# Mutational analysis of a nanobody designed against a LysR family regulator

The target is a LysR family transcriptional regulator from Alphaproteobacteria.

Target sequence: MLQHRQLEAFNAVMISGSTVRAAELMGVTQPAVSRLIAELEAAVRFGLFDRVRGRLVPTPEGKLFHREVEASFVGLDRLQNAAASIRDYGTGSIRIASLAAAGTVIVP

Starting nanobody, numbered sequentially along the chain: EVQLVESGGGQVETGGSLRLSCQASGSIKNIMRMAWFRQRPGKEREFVATIDYSGGSTTYGSSVKGRFTISRDNAKSTVYLQMNSLKPEDTAVYYCYALLSRGESWGQGTQVTVSS

Predicted starting complex, target first:
């Protein structure tokens, strides 16, 4: 099962390029970041990084997965915004429905 | 797509205080964490402090813990670094940093000089 901390650690390493910096940004130790990455790799059953000459290099699978991780964070942000809109007397955010009776109307 | 502008740097005597500010603009909803780094003369850039975007969790580098405080004002999209009990060793260029959901952003840096 994927856990938010694992995805957060993975994102921080992918963006910063360093487990040291990822650890600093997350407020944890470098071994904790490495453990979170290893747990995530076990959960997805593919490698996210290669360890070449002491450097972490993203695998092709890691790059593909990172795009999905970035999308998941956008989705969480959208939920938070929708909740705020609901609290503020507005309707939740809604993208438009097509007209059922029209059949020929295409939403741009 | 996030721009960071630091301010508040300057010269201060040992034992003095300064407050740095970093205002974020642009796609600020993409910010996941904000941080301060610094580069002392002849040294590599080093971590100073970080705060998550909700303003809950803070962490400090060991050389500044207890003396520096990171905080944020959500209404102004601004992160602060309150620096107390300054030492000559704190002389550095201080950089604001943002970790985004997609990418990262660095400020231009602001000089802090602590005189004896």
């Amino acid at each position: 099962m994927l856990q938010h901390r694992q995805l957060e650690a993975f994102n921080a390493v992918m963006i910063s390029g360093s487990t040291v910096r990822a650890a600093e940004l997350m407020g944890v130790t470098q071994p904790a970041v490495s453990r979170l990455i290893a747990e995530l790799e076990a959960a997805v059953r593919f490698g996210l990084f290669d360890r070449v000459r002491g450097r972490l290099v993203p695998t092709p699978e890691g790059k593909l997965f990172h795009r999905e991780v970035e999308a998941s964070f956008v989705g969480l942000d959208r939920l938070q915004n929708a909740a705020a809109s609901i609290r503020d007397y507005g309707t939740g955010s809604i993208r438009i429905a097509s007209l059922a009776a029209a059949g020929t109307v295409i939403v741009p | 797509e996030v721009q960071l502008v630091e301010s508040g740097g300057g010269q201060v005597e040992t034992g003095g205080s300064l407050r740095l500010s970093c205002q974020a603009s642009g796609s600020i909803k993409n910010i996941m964490r904000m941080a301060w780094f610094r580069q002392r003369p002849g040294k590599e850039r080093e971590f100073v402090a970080t705060i998550d975007y909700s303003g809950g969790s803070t962490t400090y580098g060991s050389s500044v813990k207890g003396r520096f405080t990171i905080s944020r004002d959500n209404a102004k999209s601004t992160v602060y670094l309150q620096m107390n009990s300054l030492k000559p060793e704190d002389t550095a260029v201080y950089y604001c940093y943002a970790l985004l959901s997609r990418g990262e952003s660095w400020g231009q840096g602001t000089q802090v000089t602590v005189s004896s």

All structures and effects on binding described here are computational predictions, and none was measured experimentally.

## 1. Glu104Thr

Binder Glu104, in CDR3, rests against Ile15 on a target helix. Carrying Glu104Thr, the nanobody is predicted to be a far weaker binder than the parent, meaning the best design so far, here the starting one. No reliable binding geometry emerges. Threonine is shorter, branched and neutral, so the loss may reflect reach, shape or charge.

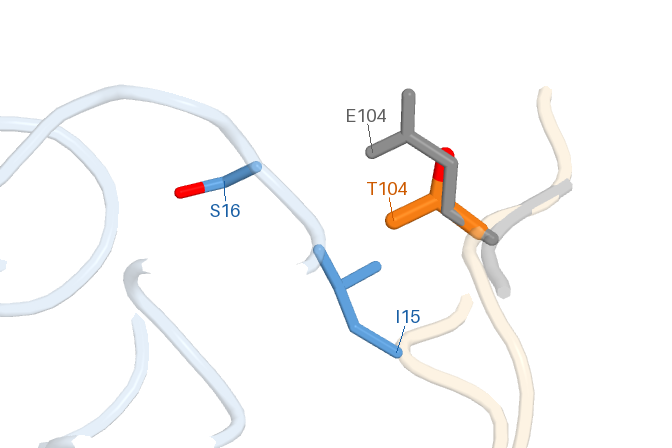
Glu104Thr is overlaid on the parent's pose near target Ile15 and Ser16, with the old side chain gray, the new one orange and target residues blue. These views use one predicted model apiece and draw its polar contacts as dashes; some don't hold up in repeat predictions, and the text doesn't count them.

## 2. Glu104Ile

The same CDR3 glutamate, beside target Ile15, becomes isoleucine. In the model, this mutant looks like a large step backward and has no dependable placement on the target. A hydrophobic neighbor for Ile15 is apparently not enough. Like threonine, isoleucine is uncharged and branches close to the backbone, and either property could be responsible.

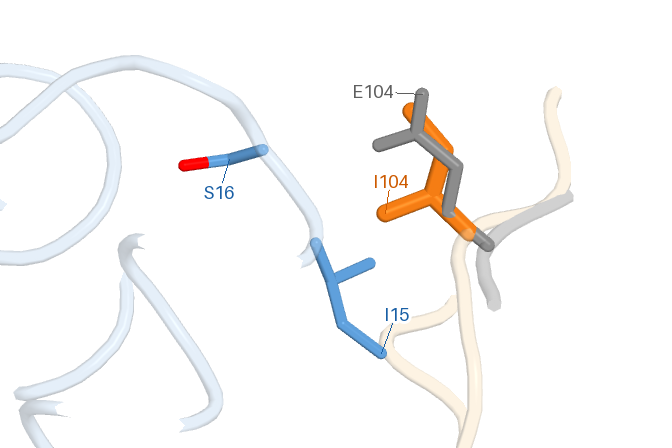
Glu104Ile is overlaid on the parent's pose beside target Ile15 and Ser16.

## 3. Leu100Val

Binder Leu100, in CDR3, only grazes target Asn11 and Ile15. With Leu100Val, the binder is predicted to hold the target less firmly, and its position becomes uncertain. Such marginal contacts hardly explain the decline. Valine's branch at the beta carbon may instead restrict the shapes the loop can take.

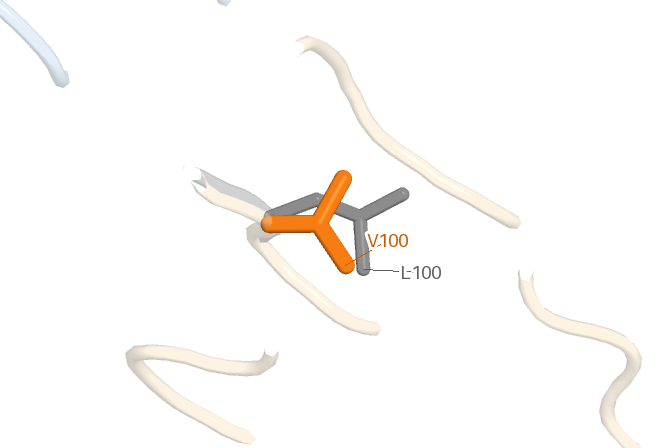
Leu100Val is shown with no target residue close enough to be drawn.

## 4. Tyr97Lys and Arg102Gly

Both mutations fall in CDR3, where Tyr97 lies against target Leu25 and Arg102 meets Glu70 on another helix. Once both are introduced, the binder is modelled to bind much more loosely, without a well-defined complex. Lysine replaces an aromatic surface with a charge, while glycine removes a positive side chain from beside an acid. Either could be costly, and the trial cannot separate them.

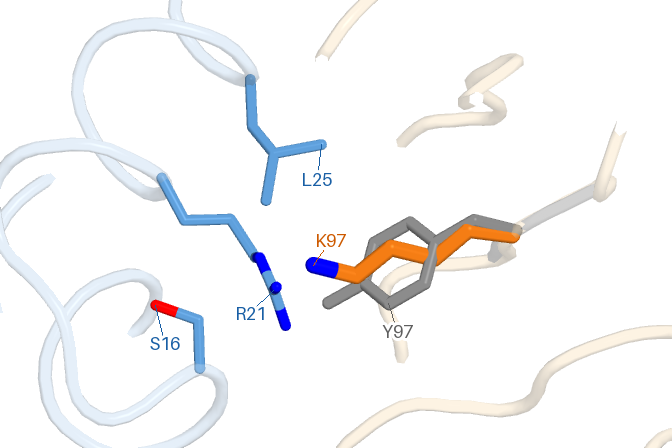
Tyr97Lys, from the double mutant, is overlaid on the parent's pose with target Ser16, Arg21 and Leu25.

## 5. Tyr97Phe

Here binder Tyr97, which contacts target Leu25, loses only its hydroxyl. Given Tyr97Phe, the variant is expected to fall far short of the parent in binding, and it cannot be placed with confidence. The hydroxyl therefore seems to matter as well as the ring, although the parent's contacts do not show why.

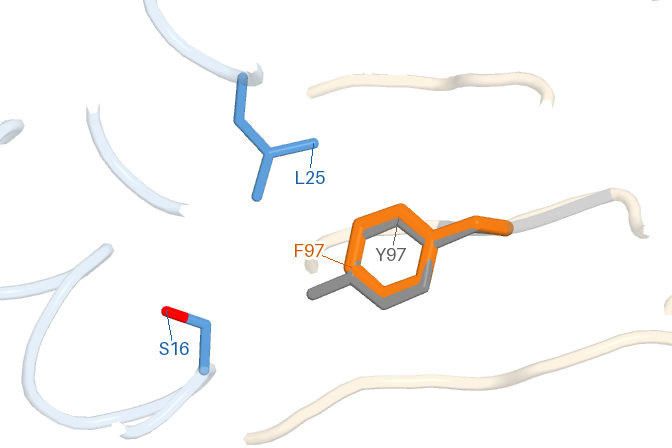
Tyr97Phe is overlaid on the parent's pose near target Ser16 and Leu25.

## 6. Thr50Tyr

Binder Thr50, in CDR2, also sits against target Leu25. Carrying Thr50Tyr, the nanobody is predicted to be a much weaker binder than the parent. The model finds no convincing arrangement of the two chains, plausibly because a large ring does not fit the space that threonine occupies.

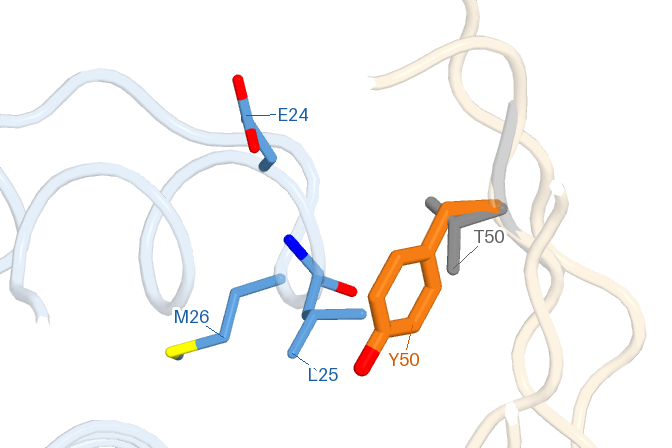
Thr50Tyr is overlaid on the parent's pose with target Glu24, Leu25 and Met26.

## 7. Leu99Pro

Binder Leu99, in CDR3, makes nonpolar contact with target Ala12 and Ile15. The Leu99Pro mutant looks like a major setback for predicted binding, with no trustworthy pose. Proline lacks leucine's reach and constrains the backbone, so it may both uncover this hydrophobic patch and distort the loop.

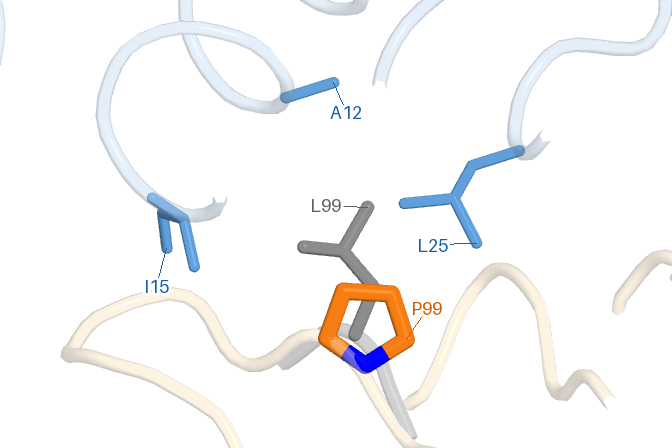
Leu99Pro is overlaid on the parent's pose among target Ala12, Ile15 and Leu25.

## 8. Ala35Ser and Tyr97Lys

Binder Ala35, in CDR1, just brushes target Leu25, against which Tyr97 rests more fully. With Ala35Ser and Tyr97Lys, the binder is computed to hold the target far less firmly, and its orientation is unresolved. Both mutations add polarity beside a hydrophobic residue. The other results at position 97 make lysine the likelier cause, but neither mutation is tested alone.

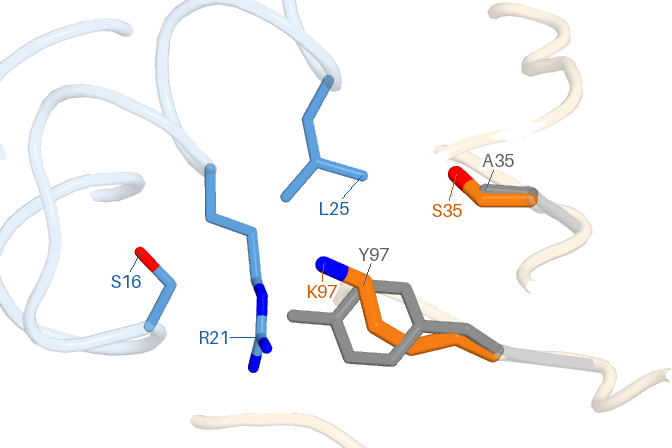
Tyr97Lys and Ala35Ser are overlaid on the parent's pose with target Ser16, Arg21 and Leu25.

## 9. Arg33Tyr and Gly103Ser

Binder Arg33, in CDR1, lies against target Leu25 and Met26 and hydrogen bonds to the Leu25 backbone. Gly103, in CDR3, is in marginal contact with target Ile15 and Glu70. Once both mutations are made, the binder is predicted to bind much more tightly, and this variant becomes the parent.

Tyr33 keeps the contacts with Leu25 and Met26 but not the hydrogen bond, and Ser103 only grazes Ile15. Elsewhere, binder Thr50 now hydrogen bonds to the Leu25 backbone, Leu99 reaches Leu25 and Met32 meets target Glu8, while framework Phe37 loses contact with Leu25. An aromatic ring may suit the nonpolar Leu25 and Met26 better than arginine does, and serine may steady CDR3. The gain can be credited only to the pair.

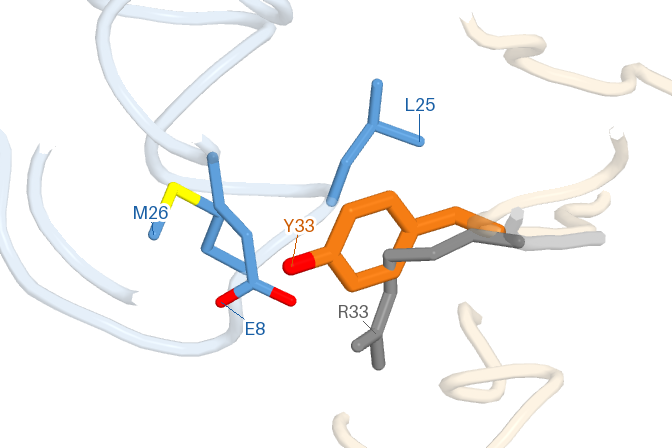
Arg33Tyr is shown with target Glu8, Leu25 and Met26.

## 10. Thr50Lys

In the new parent, binder Thr50 both touches target Leu25 and hydrogen bonds to its backbone. Given Thr50Lys, the variant is expected to bind far more weakly than the parent, and no credible complex is obtained. Lysine and tyrosine are both much larger than threonine and lack its short-range hydroxyl, which suggests that this site needs a compact side chain.

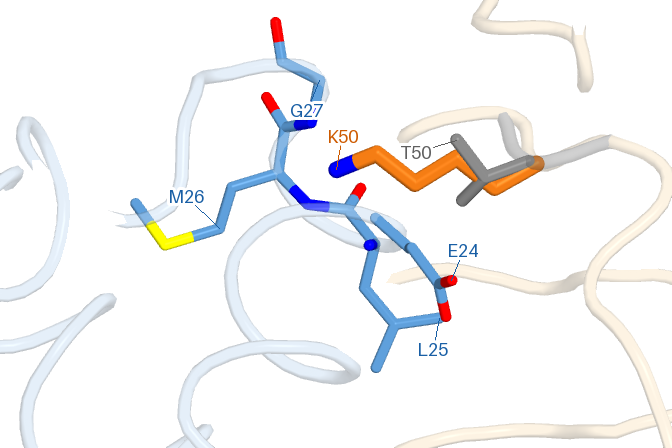
Thr50Lys is overlaid on the parent's pose with target Glu24, Leu25, Met26 and Gly27.

## 11. Glu104Thr in the new parent

Binder Glu104 still touches target Ile15 and, in this parent, forms a salt bridge with target Arg21. Carrying Glu104Thr, the nanobody is again predicted to be a far weaker binder, with no settled pose. Neither threonine nor isoleucine can form that salt bridge, so a need for a long, acidic side chain would fit every result at this position.

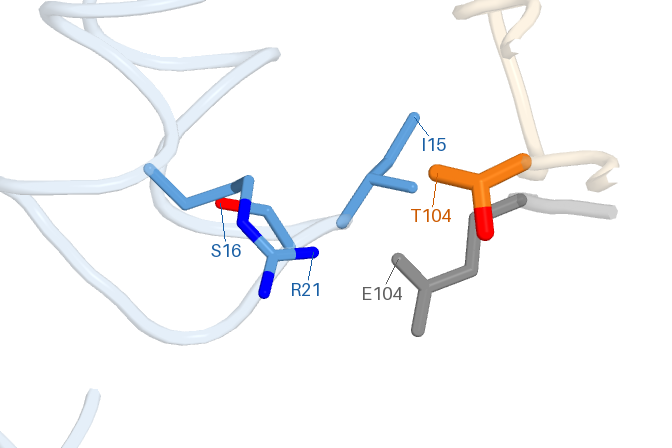
Glu104Thr is shown with target Ile15, Ser16 and Arg21.

## 12. Ser101Asp

Binder Ser101, in CDR3, lies against target Phe73. Computationally, the Ser101Asp mutant looks like a step backward. Aspartate retains the Phe73 contact, so the likely penalty is its charge, which sits beside a nonpolar ring and near the acidic target residue Glu70.

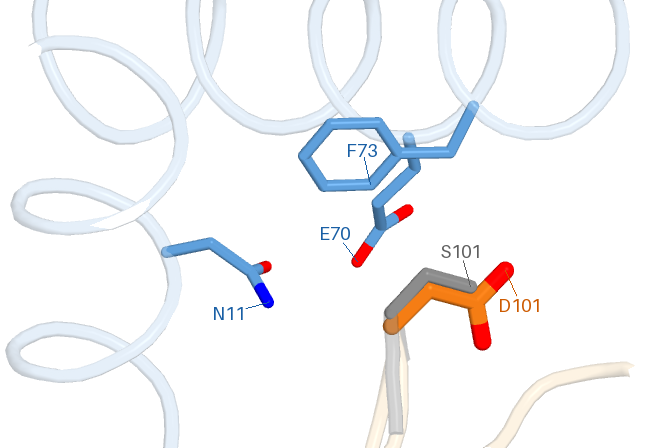
Ser101Asp is shown with target Asn11, Glu70 and Phe73.

## 13. Thr59His

Binder Thr59, in CDR2, touches Gly27 in a target loop. With Thr59His, the binder is predicted to hold the target more firmly, and the mutation is carried forward. His59 keeps the same partner, and its flat ring may cover the exposed glycine backbone better. The contacts do not establish this, since the only new feature is a presumably unfavorable approach of binder Asp52 to the like-charged target Glu8.

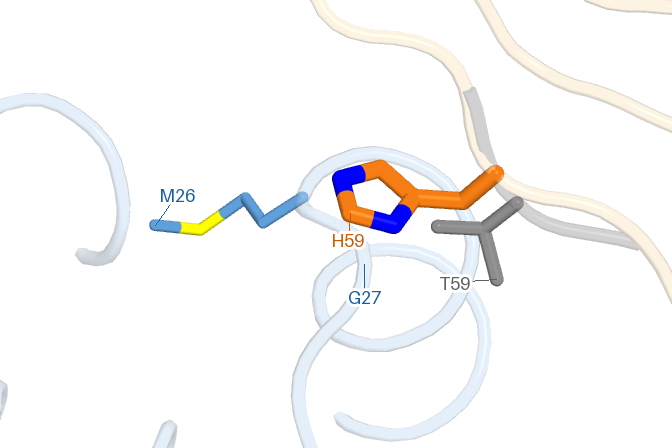
Thr59His is shown with target Met26 and Gly27.

## 14. Leu100Gly

In the current parent, binder Leu100 hydrogen bonds through its backbone to target Asn11. Once Leu100Gly is introduced, the binder is modelled to bind more tightly, and the variant becomes the parent. The hydrogen bond survives, as it needs no side chain. Taken with the decline for valine, this suggests that the position benefits from backbone freedom, which glycine increases and beta branching restricts.

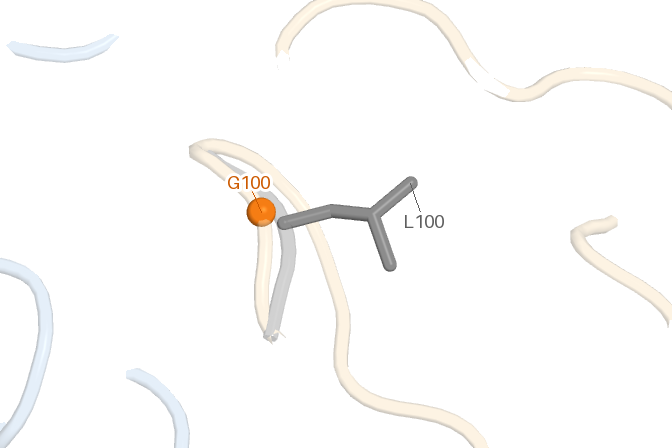
Leu100Gly is shown with no target residue near enough to appear.

## 15. Leu99Arg

Binder Leu99 now contacts target Ala12, Ile15 and Leu25. Given Leu99Arg, the variant is expected to fall well below the parent in binding, and its placement is unreliable. Arginine would probably force a bulky, charged group into a nonpolar site. Together with the proline result, this points to a need for leucine's size and hydrophobicity.

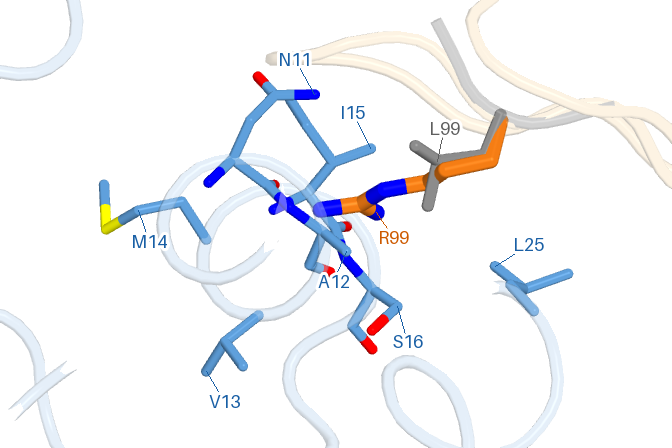
Leu99Arg is overlaid on the parent's pose with target Asn11 through Ser16 and Leu25.

## 16. Arg102Lys

Binder Arg102 lies against target Glu70 and forms a salt bridge with it. Carrying Arg102Lys, the nanobody is predicted to bind about as well as the parent, which is retained. Lysine preserves both the contact and the salt bridge, suggesting that either long, positive side chain serves here.

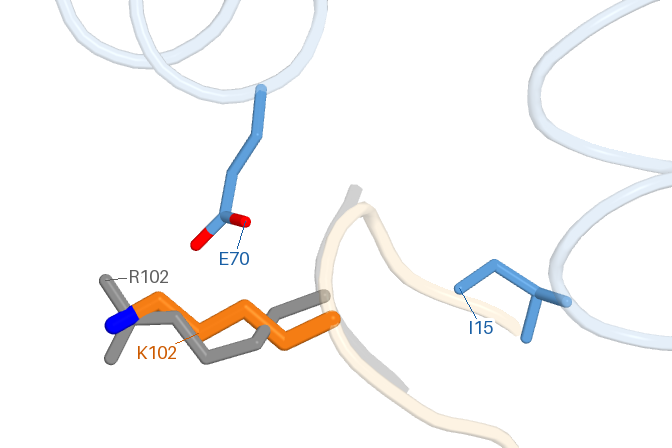
Arg102Lys is shown with target Ile15 and Glu70.

## The best design

The best design carries Arg33Tyr, Thr59His, Leu100Gly and Gly103Ser. It is predicted to bind far better than the starting nanobody, and its interface is modelled with confidence.

Final sequence: EVQLVESGGGQVETGGSLRLSCQASGSIKNIMYMAWFRQRPGKEREFVATIDYSGGSTHYGSSVKGRFTISRDNAKSTVYLQMNSLKPEDTAVYYCYALGSRSESWGQGTQVTVSS

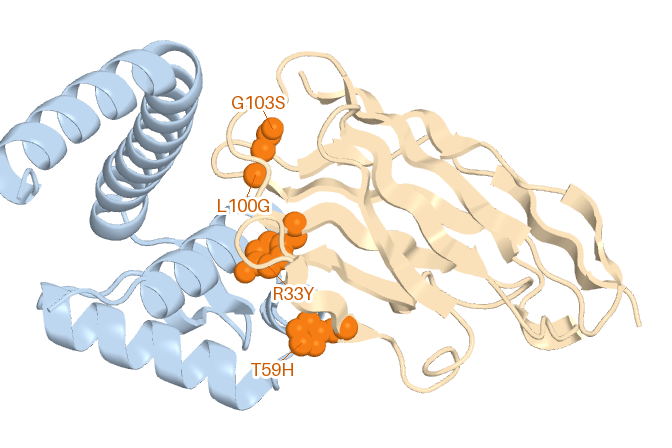
The final complex is shown with the target pale blue, the binder pale orange and the side chains that differ from the start as orange spheres.

## What the predictions favor against this target

The predictions favor close, uncharged contact with the hydrophobic patch formed by target Ala12, Ile15, Leu25 and Met26. Binder Leu99 spans the first three, Tyr97 lies against Leu25 and Arg21, and the compact Thr50 hydrogen bonds to the Leu25 backbone. Tyr33 covers Leu25 and Met26, although its benefit is seen only together with Ser103.

Around this patch, the models favor complementary charges: glutamate at binder position 104 for target Arg21, and arginine or lysine at 102 for target Glu70. They also prefer histidine at 59 against target Gly27, glycine at 100 with its backbone bonded to target Asn11, and neutral serine over aspartate at 101 beside target Phe73. Binder Asn30, Met32, Phe37, Phe47 and Trp106 add further contacts but are untested.

The changes to avoid, according to the predictions, are large side chains at binder position 50, proline or arginine at 99, valine at 100, an acid at 101 and neutral, branched residues at 104. At position 97, even removing the tyrosine hydroxyl is strongly disfavored.